Side-chain replacements in an antibody Fv modelled against a bacterial ATP synthase epsilon chain

The starting design is an antibody Fv that sits across several strands and adjoining loops of the epsilon chain of bacterial ATP synthase. All structures and binding changes described here are predictions of a computational model, not experimental observations.

Target sequence: MALNVELVSPTQQVWSGQAVMVSARTTDGDLGILPGHTPLFGVLVDGAVSIKGVDGTTKEFNVQGGFLSVSNNRVSILTESVN

Starting design: VH: EVQLVESGGGLVQPGGSLRLSCAASGFTFSYIEIHWVRQAPGKGLEWVAATSTFVGVSTYADSVKGRFTISADTSKNTAYLQMNSLRAEDTAVYYCARIDLRRGFYIDYWGQGTLVTVSS VL: DIQMTQSPSSLSASVGDRVTITCRASQSISRFLAWYQQKPGKAPKLLIYSASSLQSGVPSRFSGSRSGTDFTLTISSLQPEDFATYYCQQDSDLPTFGQGTKVEIK

In silico complex, binder last:
């Protein structure tokens, strides 16, 4: 079962869909989220978020702060801005 | 040691079918993508298909959509490429390759390839 | 599809030469580019991933760099075992490869 991912900022939904992996940088270090990951809440640092979709595409977003939440294969990424 | 071994290549007439196998050892298919990449004699590399073994999703190059089917059997640690309606332009060495998503988004190991010749 | 335009198609060089091979992507691929080495009769071998990261076990004379959609593989001092064909490959979308660069002994 794939990840269900949303990346949003205050002004837009930057990415939404099903993914095989999400990577991000948090205050606790670099993370790789794969299907079946245990529940997690993290505080994002400025840096790259990479999302590999089930369609085989990989997108990279430079986010500035925010939060990452993982539960039951749902990944929510709330960021103040995306470059 | 990570190994990928392709088999099932051979000579086939246009319109025919072949099934290629990619036997994997030294790793399990957890969080692994298996890719097929082909190389026509004297030519460059062309990506053919991939499957994400842990979510069961497959992708294909436009040149093979509808004719080729990629699959995997995790209990046998083996991936397959079913090739139907073969054409002369499908003649190539077919490589099996892997992406380990725990490490990143790139192919890190290749098999040695199996030759498919499509000729009258 | 993302097209990868690789140049040159071939080059001749001597042991000890600095060699530079370039790939241009038809659109932004971020850092999602890999470089492979292929010797005659052998499968490709990964050299560089994510544009500039050196794969484990690959000699430090190999390096990769990116400027926008232009990517460069550099061999700082060519060795006899480096005579091969080199390919770039993007993995931002469904994979596509450059046409290859054959490096031959002068």
């Amino acid at each position: 079962m794939a990840l269900n991912v949303e990346l949003v900022s205050p002004t837009q939904q930057v990415w939404s869909g099903q993914a095989v992996m999400v990577s991000a940088r948090t205050t606790d270090g670099d993370l790789g989220i794969l299907p079946g990951h245990t529940p997690l809440f993290g505080v994002l640092v400025d840096g790259a978020v990479s999302i590999k979709g089930v369609d085989g595409t990989t997108k990279e977003f430079n986010v500035q702060g925010g939060f990452l939440s993982v539960s039951n294969n749902r990944v929510s990424i709330l960021t103040e801005s995306v470059n | 040691e990570v190994q990928l071994v392709e088999s099932g290549g051979g000579l086939v007439q246009p319109g025919g079918s072949l099934r290629l196998s990619c036997a994997a050892s030294g790793f399990t298919f957890s969080y692994i993508e298996i890719h097929w990449v082909r190389q026509a004699p004297g030519k460059g590399l062309e990506w053919v298909a991939a499957t994400s073994t842990f979510v069961g999703v497959s992708t294909y190059a436009d040149s093979v959509k509808g004719r080729f089917t990629i699959s995997a059997d995790t209990s046998k640690n083996t991936a397959y490429l079913q090739m139907n309606s073969l054409r002369a332009e499908d003649t190539a060495v077919y490589y099996c390759a892997r992406i380990d998503l725990r490490r990143g988004f790139y192919i890190d190991y290749w098999g040695q390839g199996t030759l498919v010749t499509v000729s009258s | 599809d993302i097209q990868m335009t690789q140049s040159p198609s071939s080059l001749s060089a001597s042991v000890g030469d600095r060699v530079t091979i370039t790939c241009r992507a038809s659109q932004s691929i971020s850092r999602f580019l890999a470089w492979y080495q292929q010797k005659p009769g052998k499968a490709p071998k990964l050299l560089i991933y994510s544009a500039s990261s050196l794969q484990s076990g690959v000699p430090s004379r190999f390096s990769g760099s990116r400027s926008g959609t232009d990517f460069t593989l550099t061999i700082s001092s060519l060795q006899p075992e480096d005579f091969a064909t080199y390919y770039c490959q993007q993995d931002s979308d469904l994979p596509t490869f450059g046409q290859g660069t054959k490096v031959e002994i002068k």

Numbering runs sequentially along each chain and follows no antibody scheme. Binder residues carry the prefix VH or VL, and residues without a prefix belong to the target.

The heavy chain covers a largely nonpolar surface. VH Y31 lies against L34 and hydrogen-bonds to the backbone of P35. In CDR-H2, VH F54 contacts V20 and P35, VH V55 contacts A2 and V20, and VH V57 meets V54. In CDR-H3, VH L101 rests on V20, and VH F105 on M21, K52 and T58. VH E33 forms a salt bridge with K52.

The light chain meets a more polar stretch of strand. VL S30 hydrogen-bonds to E60, while VL R31 forms a salt bridge with E60 and a hydrogen bond with S50. VL F32 lies along T58, K59 and E60, and VL S92 bonds to the backbone of T58. Each mutant is compared with the parent sequence, meaning the best design at that point.

Mutant 1. VH F54E is predicted to be favorable for binding. The phenylalanine in CDR-H2 lies against V20 and P35, whereas the glutamate gives up these contacts and only grazes M1. Losing nonpolar contact does not by itself explain a gain. One possibility is that a flexible, charged side chain suits this spot beside the target's amino terminus better than a bulky ring does. The mutant becomes the parent sequence.

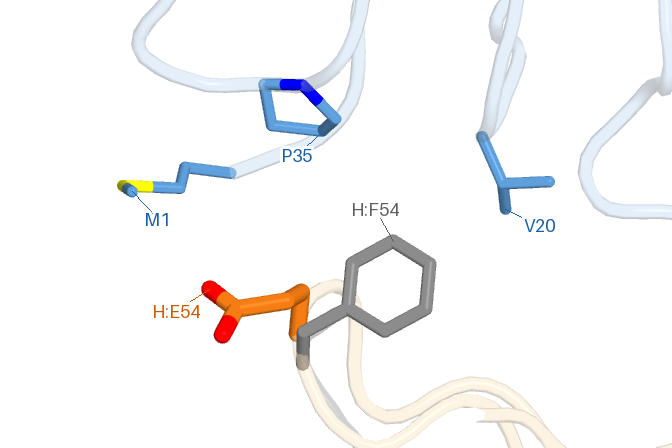
VH F54E near target M1, V20 and P35, with the old side chain in gray, the new one in orange and target residues in blue. In every panel, a dashed line is a polar contact in that particular model; the text follows the consensus of the predictions, so the two can differ.

Mutant 2. The VH E33I variant gives a predicted loss of affinity. The CDR-H1 glutamate pairs with the positive charge of K52, while isoleucine makes only marginal contact with V20 and K52. The side chain of VL S92 also loses its hydrogen bond to the T58 backbone. The likely cost is that K52 is left at the interface without a countercharge. The parent sequence is retained.

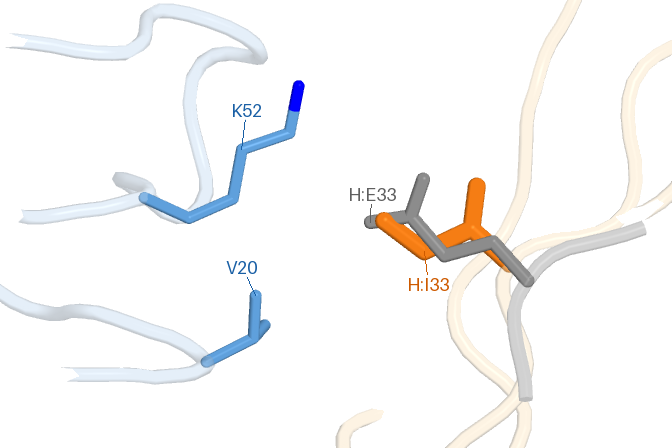
VH E33I with target V20 and K52.

Mutant 3. With VH E33Q in place, predicted binding falls sharply. Glutamine is close to glutamate in shape but cannot form the salt bridge with K52, and the model finds no reliable placement for the complex. The result again suggests that K52 needs an acidic partner, although it does not explain why glutamine fares worse than isoleucine. The replacement is dropped.

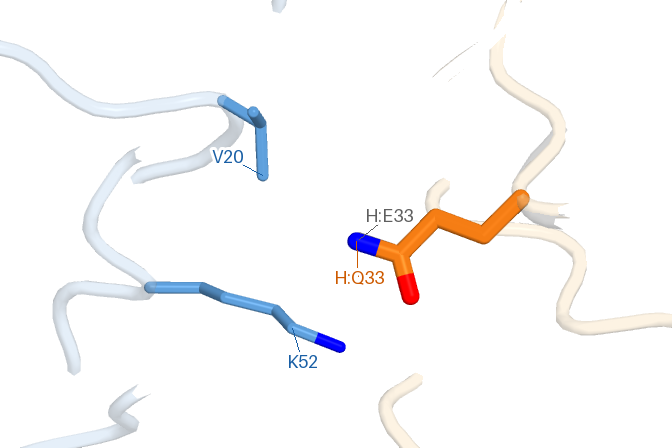
VH E33Q laid onto the pose of the parent sequence, with target V20 and K52.

Mutant 4. VL S92H is expected to leave the binder holding the target much less tightly. This CDR-L3 serine engages the T58 backbone through both its main chain and its hydroxyl group. Histidine keeps the main-chain bond but loses the side-chain one. A short hydroxyl-bearing side chain can probably reach the strand backbone in a way that the larger ring cannot. The parent sequence stands.

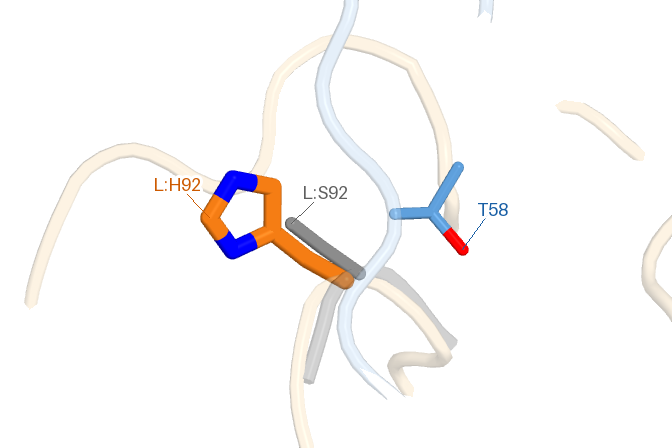
VL S92H beside target T58.

Mutant 5. The predicted effect of VH V55L+VL S92Y on binding is strongly negative. In the parent sequence, VH V55 fits against A2 and V20, and VL S92 bonds to T58. The mutant cannot be positioned with confidence, so no new contacts can be assigned. Both replacements add bulk at close contacts and may crowd the target, but their shares of the loss cannot be separated. Neither is kept.

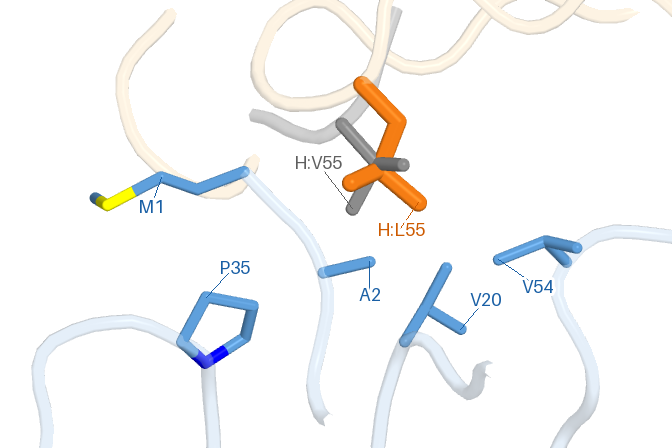
VH V55L with target M1, A2, V20, P35 and V54.

Mutant 6. VH F105Y is unfavorable for binding in the model. The CDR-H3 phenylalanine touches M21, K52 and T58, whereas tyrosine retains only K52. The salt bridge from VH E33 and the side-chain bond from VL S92 disappear, and VH L101 shifts from V20 to L34. The added hydroxyl appears to be poorly accommodated, disturbing contacts on both chains. Phenylalanine stays.

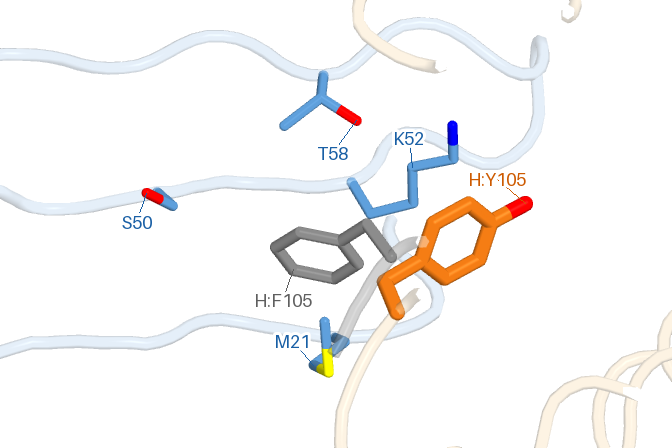
VH F105Y among target M21, S50, K52 and T58.

Mutant 7. The VH I99E variant shows a predicted gain in affinity. The isoleucine in CDR-H3 only brushes K52, while glutamate forms a salt bridge with it. VH E33 keeps its own bridge, so the lysine now has acidic partners from CDR-H1 and CDR-H3. The gain plausibly comes from exchanging a nonpolar group near a charge for a complementary one. This mutant, carrying VH F54E+I99E, becomes the parent sequence.

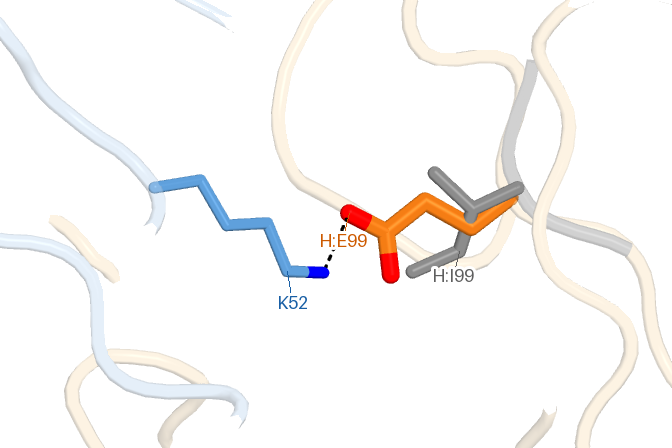
VH I99E beside target K52.

Mutant 8. With VH R102M+VL S92V in place, computed binding drops steeply. Methionine in CDR-H3 settles against L34, which the arginine scarcely reaches. Valine preserves the main-chain bond to T58 but has no hydroxyl for the side-chain bond. VL D91 gains a backbone hydrogen bond with T58, and VH Y31 loses nonpolar contact with P35. The missing hydroxyl is a plausible cause, given mutant 4, but the methionine may also contribute. Both replacements are discarded.

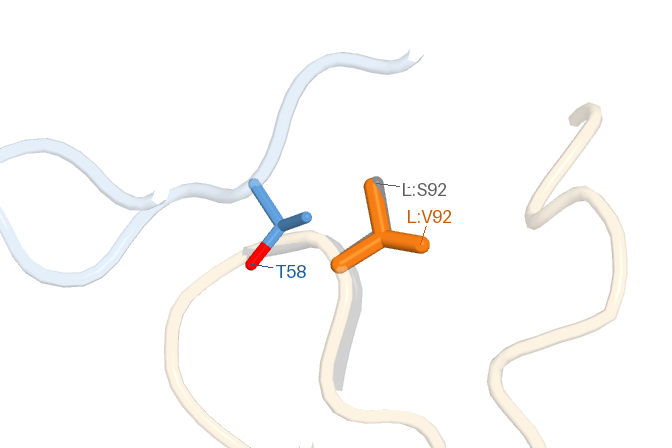
VL S92V beside target T58.

Mutant 9. VH E33F is predicted to leave the binder holding the target about as tightly as before. The ring exchanges a salt bridge for contact with V20, K52 and G56. VH E54 gains a main-chain bond with M1, VH V55 moves from V20 to V54, VH L101 reaches K52, and VH F105 loses a contact with S50. Unlike in mutants 2 and 3, VH E99 is present to pair with K52, which may make the charge at VH position 33 dispensable. The parent sequence is unchanged.

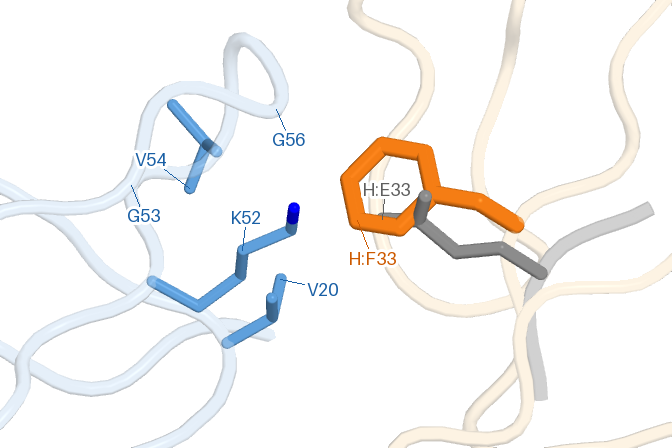
VH E33F with target V20, K52, V54 and G56.

Mutant 10. The modelled effect of VH E33I+T59N on binding is positive. Isoleucine again gives up the salt bridge and lies only loosely near V20 and K52. In CDR-H2, the threonine barely reaches the V54 to G56 segment, whereas asparagine hydrogen-bonds to the V54 backbone and rests against D55. VH L101 adds contact with M21, and VL D91 gains a backbone bond with T58. VH E99 probably covers the lost charge while the amide engages the loop, but neither replacement is tested alone on this parent sequence. Both are carried forward.

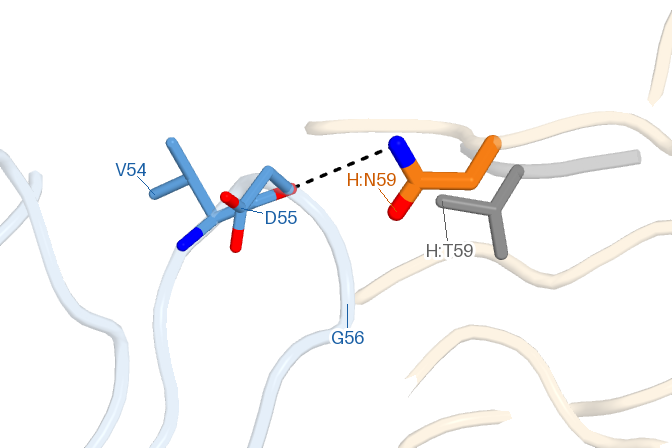
VH T59N beside target V54, D55 and G56.

Mutant 11. VH S52G+N59D is predicted to be highly unfavorable for binding. The CDR-H2 serine lightly touches V20, and glycine makes no persistent contact. Aspartate loses the bond to the V54 backbone and keeps only slight contact with D55. VH L101 releases M21, and VL L94 releases G56. Aspartate lacks the amide hydrogen-bond donor and brings a negative charge close to D55, while glycine may loosen the loop, so either could be responsible. Neither is adopted.

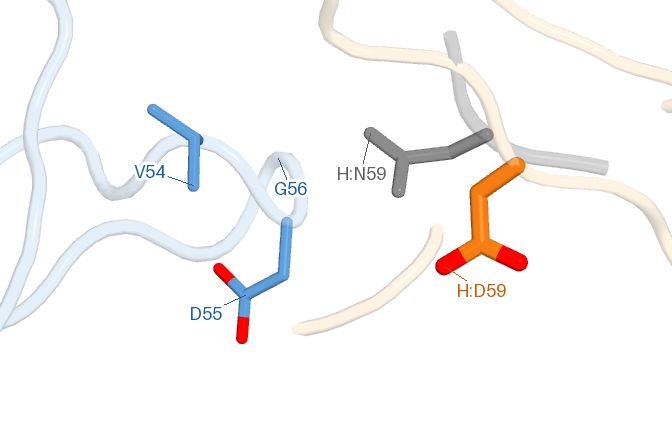
VH N59D beside target V54, D55 and G56.

Mutant 12. For the VL F32L+S92A variant, the prediction is a loss of affinity. The CDR-L1 phenylalanine spans T58 and E60, but the smaller leucine reaches only T58. Alanine keeps the main-chain bond to T58 and lacks the side-chain bond. Each replacement removes a contact with the same strand, and the loss cannot be assigned to one of them. The parent sequence is retained.

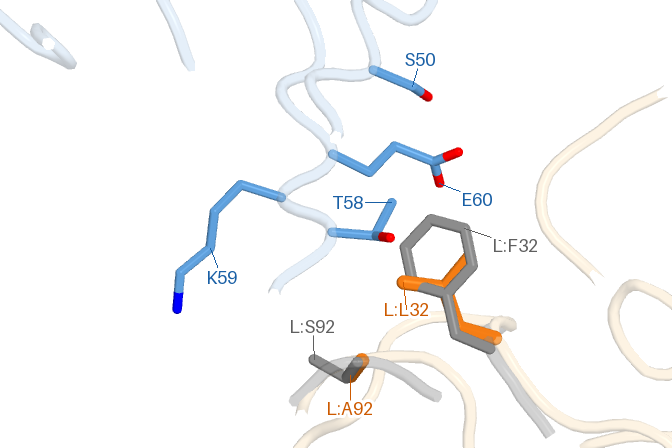
VL F32L+S92A with target S50, T58, K59 and E60.

Mutant 13. With VH V55R in place, binding is computed to fall markedly. Valine sits against A2 and V20, whereas arginine leaves both and contacts M1. VH L101 also loses M21. A long, charged side chain seems ill suited to a small nonpolar site that valine fills well. The replacement is not kept.

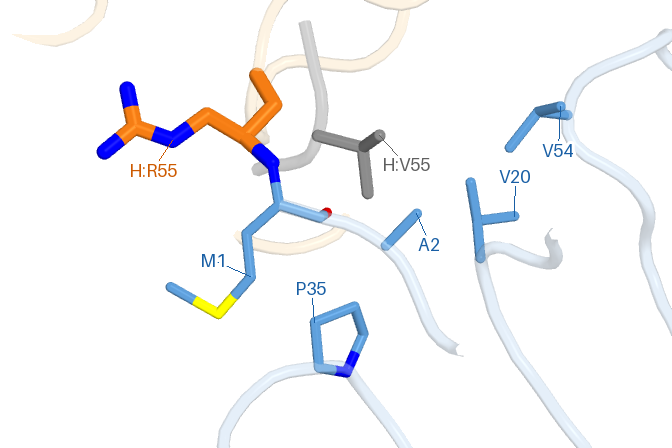
VH V55R with target M1, A2, V20, P35 and V54.

Mutant 14. VH R102G probably leaves the binder less tightly bound, according to the model. The arginine only skims L34, and glycine has no lasting target contact. The side-chain bond from VL S92 to T58 is also lost. So little direct contact hardly accounts for the result, and glycine may instead act by making CDR-H3 more flexible. The parent sequence stands.

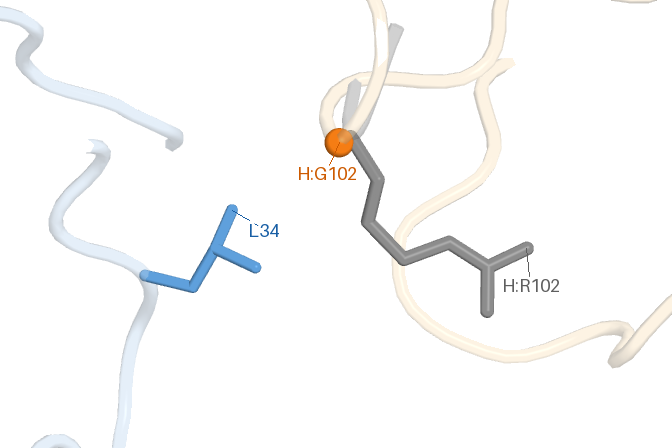
VH R102G near target L34.

Mutant 15. The computed effect of VH V55I+L101M on binding is strongly negative. Isoleucine keeps A2 and V20 and adds M1 and P35, while methionine keeps V20 and M21 and adds L34. VH I33 also moves closer to K52. However, VH N59 loses contact with D55, and VL D91 loses its bond to T58. The larger side chains may displace the Fv from its better contacts, although neither can be singled out. Both are dropped.

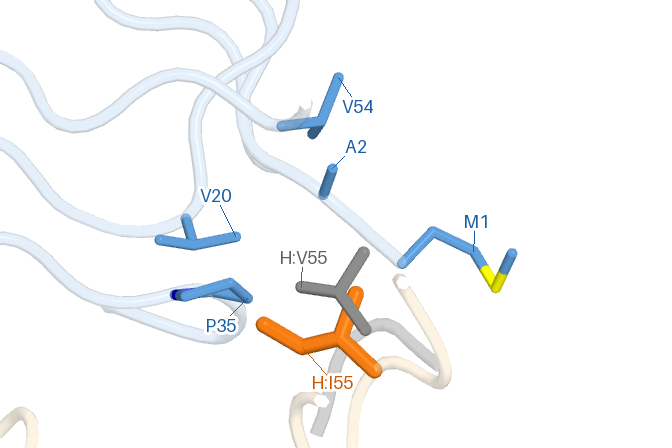
VH V55I with target M1, A2, V20, P35 and V54.

The best design overall is mutant 10, which differs from the start by VH E33I+F54E+T59N+I99E. It is predicted to bind far better than the starting design, and its interface is modelled with confidence.

Final design: VH: EVQLVESGGGLVQPGGSLRLSCAASGFTFSYIIIHWVRQAPGKGLEWVAATSTEVGVSNYADSVKGRFTISADTSKNTAYLQMNSLRAEDTAVYYCAREDLRRGFYIDYWGQGTLVTVSS VL: DIQMTQSPSSLSASVGDRVTITCRASQSISRFLAWYQQKPGKAPKLLIYSASSLQSGVPSRFSGSRSGTDFTLTISSLQPEDFATYYCQQDSDLPTFGQGTKVEIK

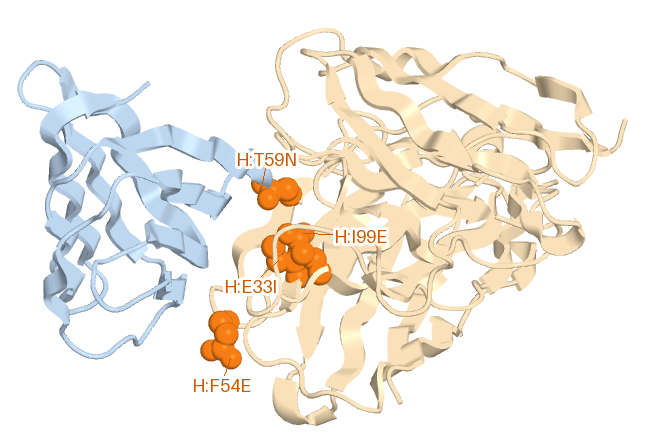
The whole final complex, with the target in pale blue, the binder in pale orange and the side chains that differ from the start as orange spheres.

On this target, the predictions favor an acidic partner for K52. VH E99 supplies it, and with that in place VH position 33 tolerates a nonpolar residue. They also favor short polar side chains that bond to target backbone: serine at VL 92 for T58 and, on less direct evidence, asparagine at VH 59 for V54. Every mutant lacking the VL S92 hydroxyl is predicted to bind less well. VL R31 pairs with E60, and VH Y31 holds L34 and P35, although neither is varied here.

At the nonpolar contacts, the predictions favor fit over added size: VH V55 against A2 and V20, VH L101 against V20 and M21, VH F105 against M21, K52 and T58, and VL F32 along T58 and E60. At VH 54, glutamate is preferred to an aromatic ring. The changes to avoid are leaving K52 without a countercharge, enlarging VH V55, adding a hydroxyl to VH F105 and placing glycine at VH 102. An acid facing D55 is also suspect, although it is tested only alongside another replacement.